# Mutating a minibinder against a DUF306 domain-containing protein

The target is a DUF306 domain-containing protein from Rhodobacterales, or possibly one domain of it: MKVVWMAALMLAACVQTGQAGTEWVLASVDGTAVAYTATLSLADPGRVTGQAPCNRYFAEVTREGERFQMGLIGATRMACLQMQGEAAYFQALQGIETATETATVLVLSGAGHEMIFTPAAK

The starting minibinder has 82 residues: GNYENVVLMSVTIDVDKAKKEETIAYKDFLVKMPYDSNIDVLIIAVYDKSDLDNELEVEDIRLTKSKDGKSINADITVKVPQ

The site centres on target residues Leu72 to Met78. Binder strand 4 forms backbone hydrogen bonds with target Ile73 and Ala75, while strand 5 meets target Phe58 and a charged patch of Asp44, Arg47 and Arg56. A target helix bearing Phe90 and Gln94 borders the site.

All structures and binding effects here are computed predictions, not measurements. Each design mutates the incumbent, the best binder so far, and is compared with it. Residues belong to the binder unless marked as the target's.

## Ile43 to Lys and Ala45 to Ile

Both original residues lie on strand 4, against target Arg77. The design ranks far worse. The replacements keep that contact and Lys43 forms a salt bridge with target Glu86, but Tyr47 loses its hydrogen bond to target Arg77 and Asp60 leaves target Phe58. The larger side chains may disturb the fit around the arginine.

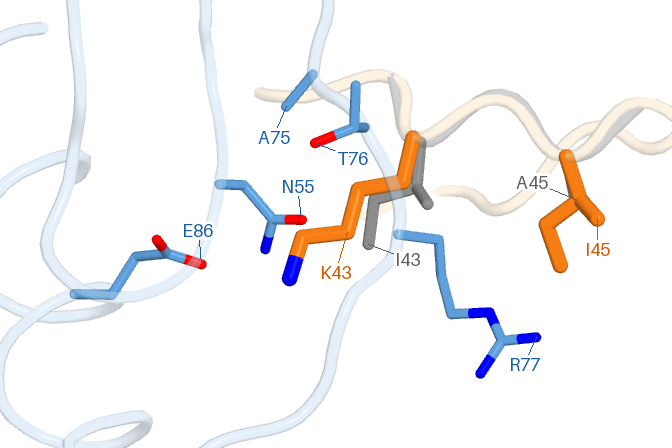
Ile43 to Lys and Ala45 to Ile near target Arg77 and Glu86, with the old binder laid onto the new pose (old side chains gray, new orange, target residues blue). Throughout, dashed lines are the polar contacts of just the one model drawn; the text goes by what most predictions agree on, which may be fewer bonds.

## Ile43 to Ser and Ile61 to Ala

Ile43 touches target Arg77, and Ile61, on strand 5, covers target Phe58, Gly74 and Ala75. The pair is predicted to be strongly deleterious. Ser43 only grazes the target, and of its three packing partners position 61 keeps just target Phe58. Trimming both side chains at once may remove too much buried surface.

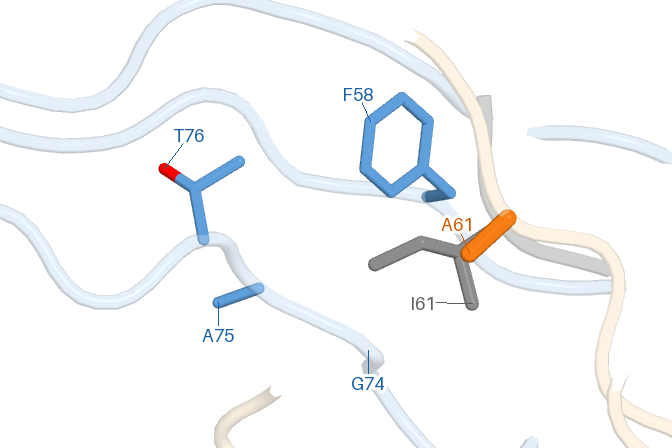
Ile61 to Ala beside target Phe58, Gly74 and Ala75.

## Leu8 to Phe and Glu55 to Leu

Leu8, on strand 1, rests against target Arg77, which the loop residue Glu55 just reaches. This design underperforms in silico. The new residues make similar contacts, but the hydrogen bond from Tyr47 to target Arg77 disappears, which may contribute.

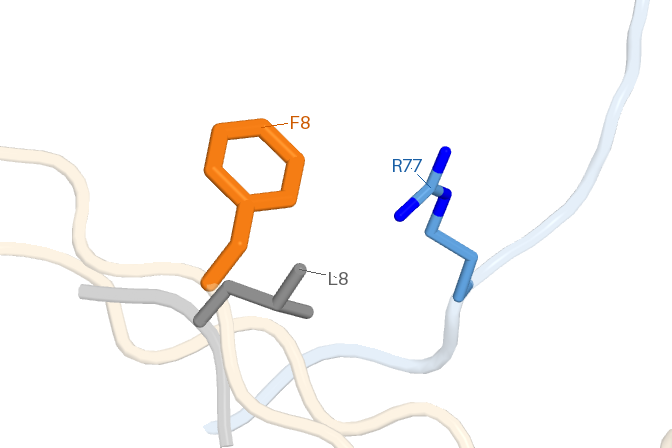
Leu8 to Phe beside target Arg77.

## Phe29 to Leu and Asp40 to Lys

Phe29, on strand 3, has no lasting target contact. Asp40, on strand 4, lies against target Gln94 and hydrogen-bonds through its backbone to that residue and target Ile73. The design ranks better and becomes the incumbent, carrying both mutations forward.

Lys40 keeps the same contacts, as backbone bonds can survive a charge reversal, and Leu29 stays off the interface. Elsewhere, Glu55 gains a salt bridge to target Arg77 and Ile39 leaves target Leu72. The benefit may be indirect, and neither mutation can be credited alone.

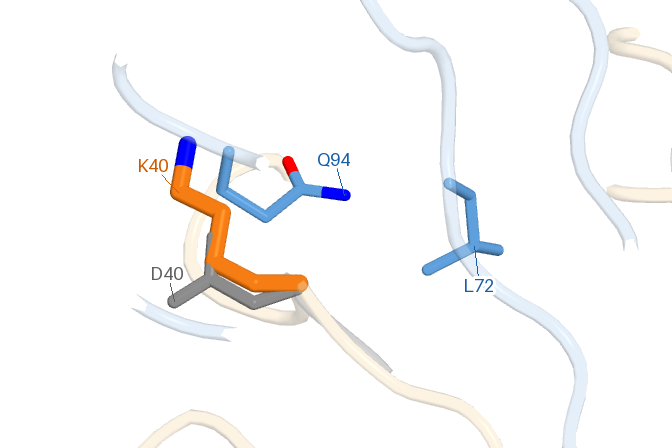
Asp40 to Lys with target Leu72 and Gln94.

## Glu55 to Lys and Asp60 to Ala

Glu55 now pairs with target Arg77, and Asp60, on strand 5, with target Arg47. The result ranks far worse. The binder cannot be placed reliably, so its new contacts are unknown. Removing two acids and adding a lysine plausibly suits this arginine-rich surface poorly.

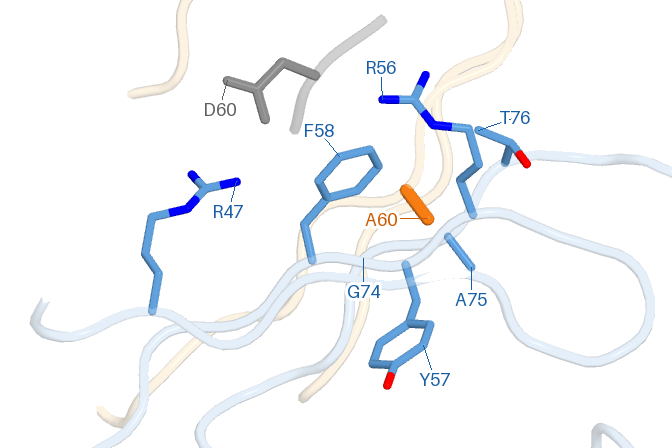
Asp60 to Ala near target Arg47, Arg56 and Phe58, with the variant laid onto the earlier design's pose.

## Asn2 to Thr and Ile61 to Leu

The loop residue Asn2 makes no persistent contact, while Ile61 sits on target Phe58, Gly74 and Ala75. These mutations are predicted to be deleterious. Thr2 brushes target Gln91, and Leu61 loses target Ala75 but gains a backbone hydrogen bond to target Arg47. These mixed changes do not clearly explain the decline.

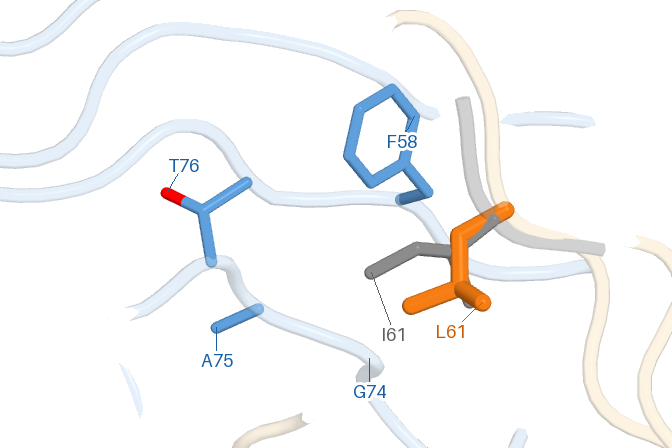
Ile61 to Leu against target Phe58, Gly74 and Ala75.

## Val41 to Phe and Ile61 to Trp

Val41, on strand 4, nestles against target Ile73 and Phe90, and Ile61 against the patch at target Phe58. The design underperforms badly in silico, and no dependable model of the complex emerges. The two large aromatic side chains may be too bulky to let the strands meet.

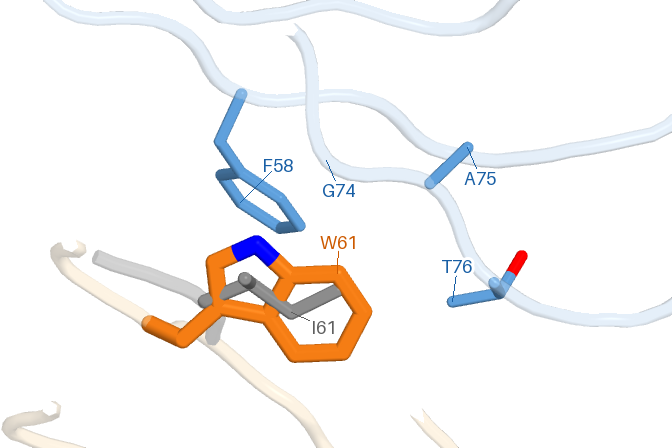
Ile61 to Trp with target Phe58, Gly74 and Ala75.

## Glu55 to Pro and Arg62 to Lys

Glu55 forms a salt bridge with target Arg77. Arg62, on strand 5, forms one with target Asp44 and lies against target Arg47 despite their like charges. The design ranks far worse.

Both bridges vanish, as does the backbone bond from Lys40 to target Gln94, and Lys62 only skims target Arg47 and Glu60. Lysine preserves the charge, so arginine's reach and flat guanidinium group may matter, although the proline could share the blame.

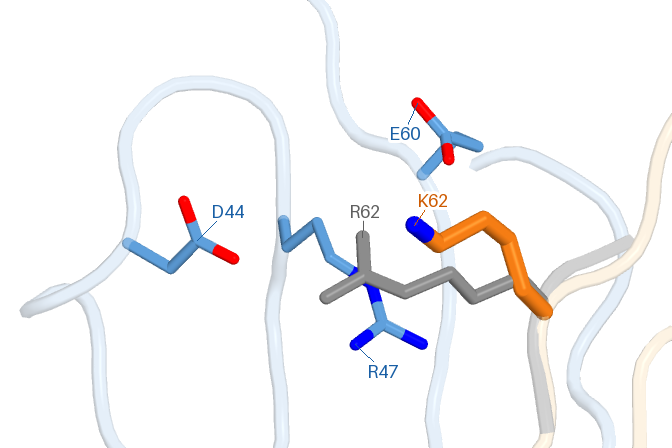
Arg62 to Lys among target Asp44, Arg47 and Glu60.

## Leu42 to Lys and Arg62 to Gln

Leu42, on strand 4, touches target Leu72 and pairs its backbone with target Ile73 and Ala75; Arg62 bridges to target Asp44. The predicted effect is strongly deleterious, and the binder's placement becomes uncertain. Likely causes are a charge beside the target's leucine and the loss of a positive partner for its aspartate.

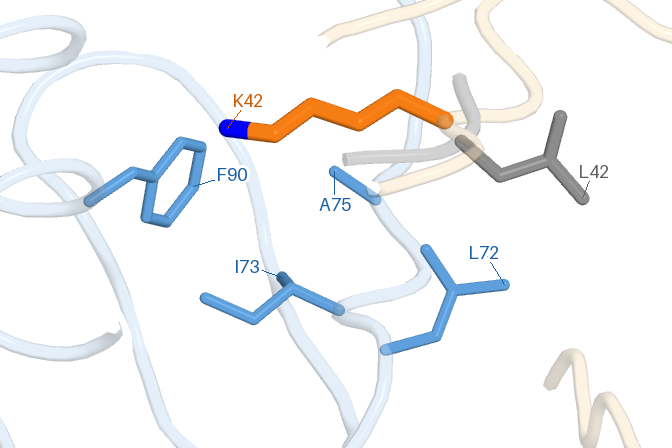
Leu42 to Lys near target Leu72, Ile73 and Ala75, with the variant laid onto the earlier design's pose.

## Tyr3 to Asn and Ile61 to Ala

Tyr3, in a loop, contacts target Ala87, and Ile61 covers target Phe58, Gly74 and Ala75. The pair is predicted to be neutral, so the incumbent stays. Asn3 loses contact, while Ala61 keeps target Phe58 and gains a backbone bond to target Arg47. Alanine is tolerated here, suggesting that its earlier poor showing depended on the surrounding sequence.

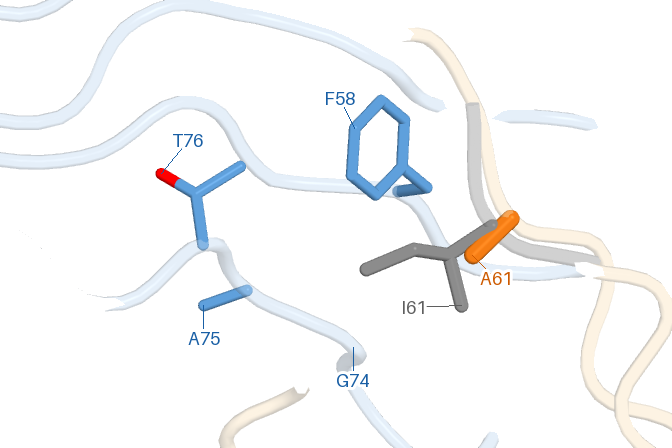
Ile61 to Ala facing target Phe58, Gly74 and Ala75.

## Asn2 to Thr and Glu55 to Tyr

Asn2 has no regular target partner, whereas Glu55 has its salt bridge to target Arg77. This design ranks worse. Thr2 stays clear, and Tyr55 lies along the arginine and hydrogen-bonds to it. Lys40 loses its backbone bond to target Gln94, a possible source of the penalty.

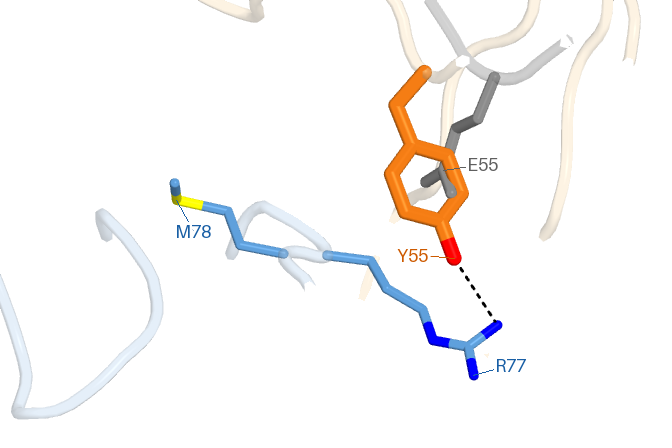
Glu55 to Tyr beside target Arg77 and Met78.

## Leu42 to His and Ala45 to Gln

Leu42 contacts target Leu72 and pairs with the target strand, while Ala45 touches target Arg77. In silico, the design underperforms. Both replacements preserve these contacts, but the bond from Lys40 to target Gln94 is again lost. The more polar side chains may seat strand 4 less well.

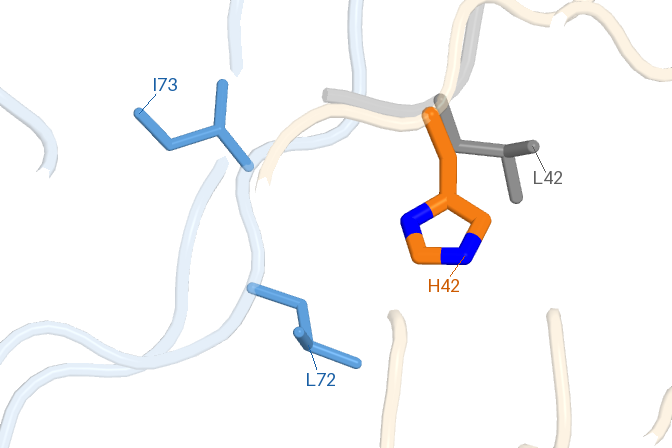
Leu42 to His beside target Leu72 and Ile73.

## Pro34 to Ser and Ile43 to Ser

Pro34, on strand 3, makes no sustained contact, and Ile43 leans on target Arg77. The pair is predicted to be beneficial, and both serines pass into the new incumbent.

Ser43 still contacts target Arg77, which Ser34 just reaches, and Glu21 replaces Glu55 as that arginine's salt-bridge partner. Tyr35 gains contact with target Leu72 and Ile39 with target Gln91, though Asp60 leaves target Phe58. Proline lacks the backbone NH used in strand pairing, so removing it may let the sheet settle differently, but its effect is not isolated.

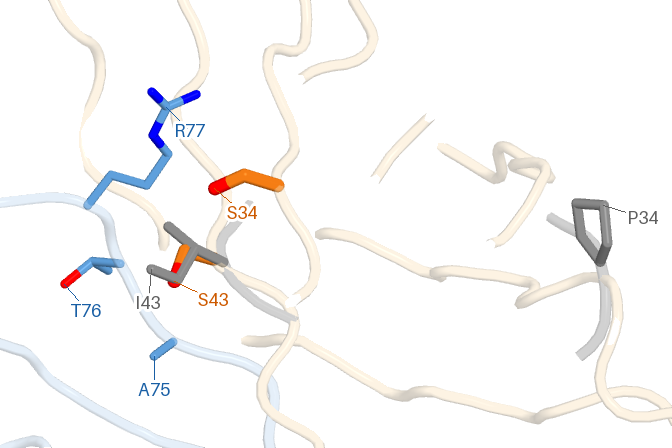
Ile43 to Ser and Pro34 to Ser with target Ala75, Thr76 and Arg77.

## Ile13 to Leu and Glu55 to Pro

Ile13, on strand 1, is off the interface, and Glu55 now merely brushes target Met78. The design ranks about level and is not kept. Neither new residue holds a target contact, and Glu59 loses its backbone bond to target Arg56. Position 55 appears to matter little in this incumbent.

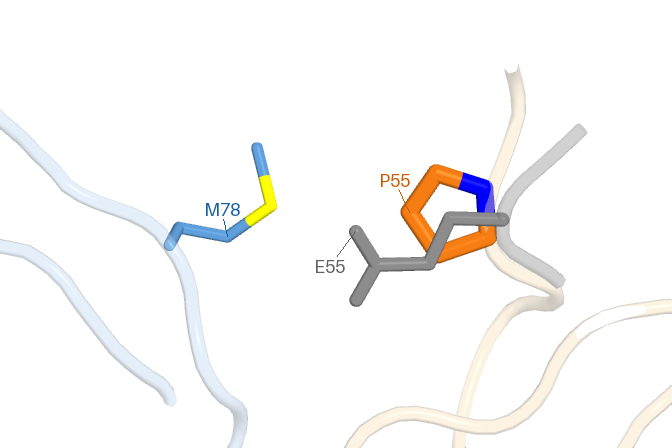
Glu55 to Pro near target Met78.

## Tyr35 to Val and Glu55 to Tyr

Tyr35, on strand 3, rests on target Leu72, while Glu55 grazes target Met78. The design ranks far worse. Val35 loses contact, and Tyr55 scarcely reaches target Arg77. Lys40 also loses its backbone pairing with target Ile73, and Leu63 leaves target Gly74. The Tyr35 ring may support the neighbouring strand pairing, though Tyr55 could also contribute to the decline.

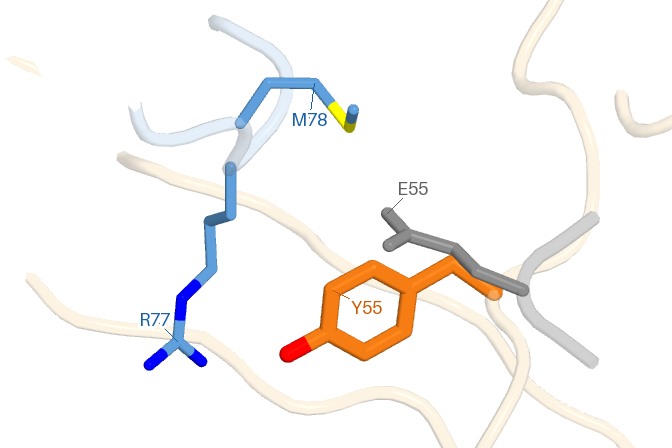
Glu55 to Tyr near target Arg77 and Met78.

## Ala45 to Glu and Lys65 to Tyr

Ala45 touches target Arg77, and Lys65, on strand 5, touches target Leu72. The predicted effect is neutral, leaving the incumbent in place. Both contacts persist, and Glu45 adds a salt bridge to the arginine. Lost packing between Lys40 and target Gln94, and between Val58 and target Thr76, may offset it.

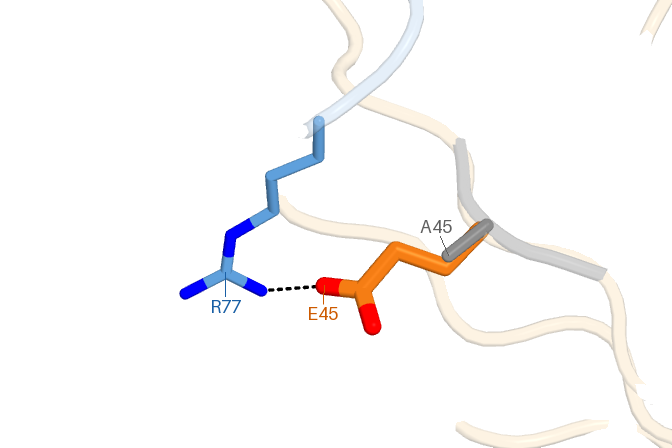
Ala45 to Glu beside target Arg77.

## Ile39 to Leu and Lys65 to Leu

The loop residue Ile39 meets target Gln91 and bonds through its backbone to target Gln94; Lys65 lies against target Leu72. The design performs about the same in silico and is not adopted. The leucines preserve these contacts, Leu39 adds target Ala87, and Lys40 shifts its packing from target Gln94 to target Leu72. The exchanges seem roughly equivalent.

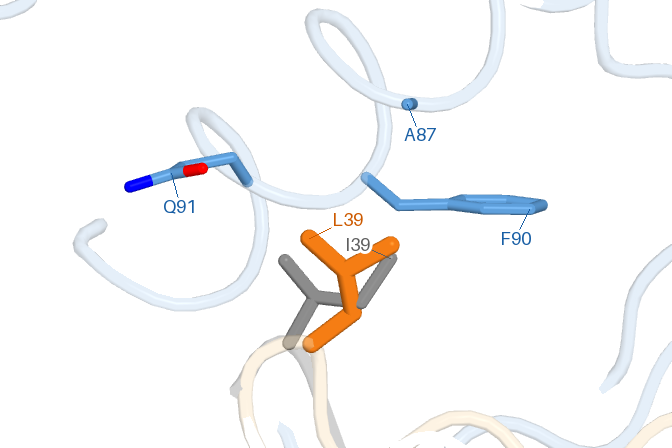
Ile39 to Leu with target Ala87, Phe90 and Gln91.

## What the target wants from a binder

The best design carries Phe29 to Leu, Pro34 to Ser, Asp40 to Lys and Ile43 to Ser. It ranks far better than the start, and its interface is predicted with confidence.

Its sequence is: GNYENVVLMSVTIDVDKAKKEETIAYKDLLVKMSYDSNIKVLSIAVYDKSDLDNELEVEDIRLTKSKDGKSINADITVKVPQ

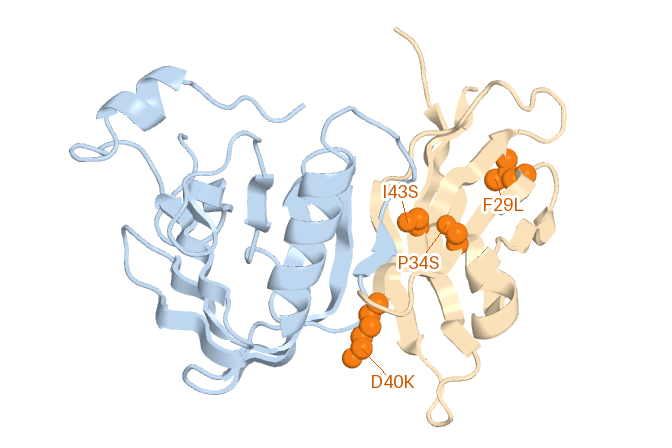
The whole final complex, with the target pale blue, the binder pale orange and side chains that differ from the start as orange spheres.

The predictions favor backbone pairing of binder residues 40, 42 and 44 with target Ile73, Ala75 and Arg77, flanked by nonpolar contacts. Val41 meets target Ile73 and Phe90, Tyr35 and Leu63 cover target Leu72, and Ile61 meets target Phe58, where alanine can be tolerated. Among charged residues, they favor Asp60 opposite target Arg47, Arg62 opposite target Asp44, and an acid near target Arg77, although adding another brings no evident gain. Position 43 can be small, position 39 accepts leucine, and position 65 accepts leucine or tyrosine.

The predictions disfavor large aromatics at 41 and 61 together, polar replacements for Leu42, a shortened side chain at 35, and loss of Asp60 or Arg62. Because every mutation is tested with a partner, these single-position preferences remain inferences.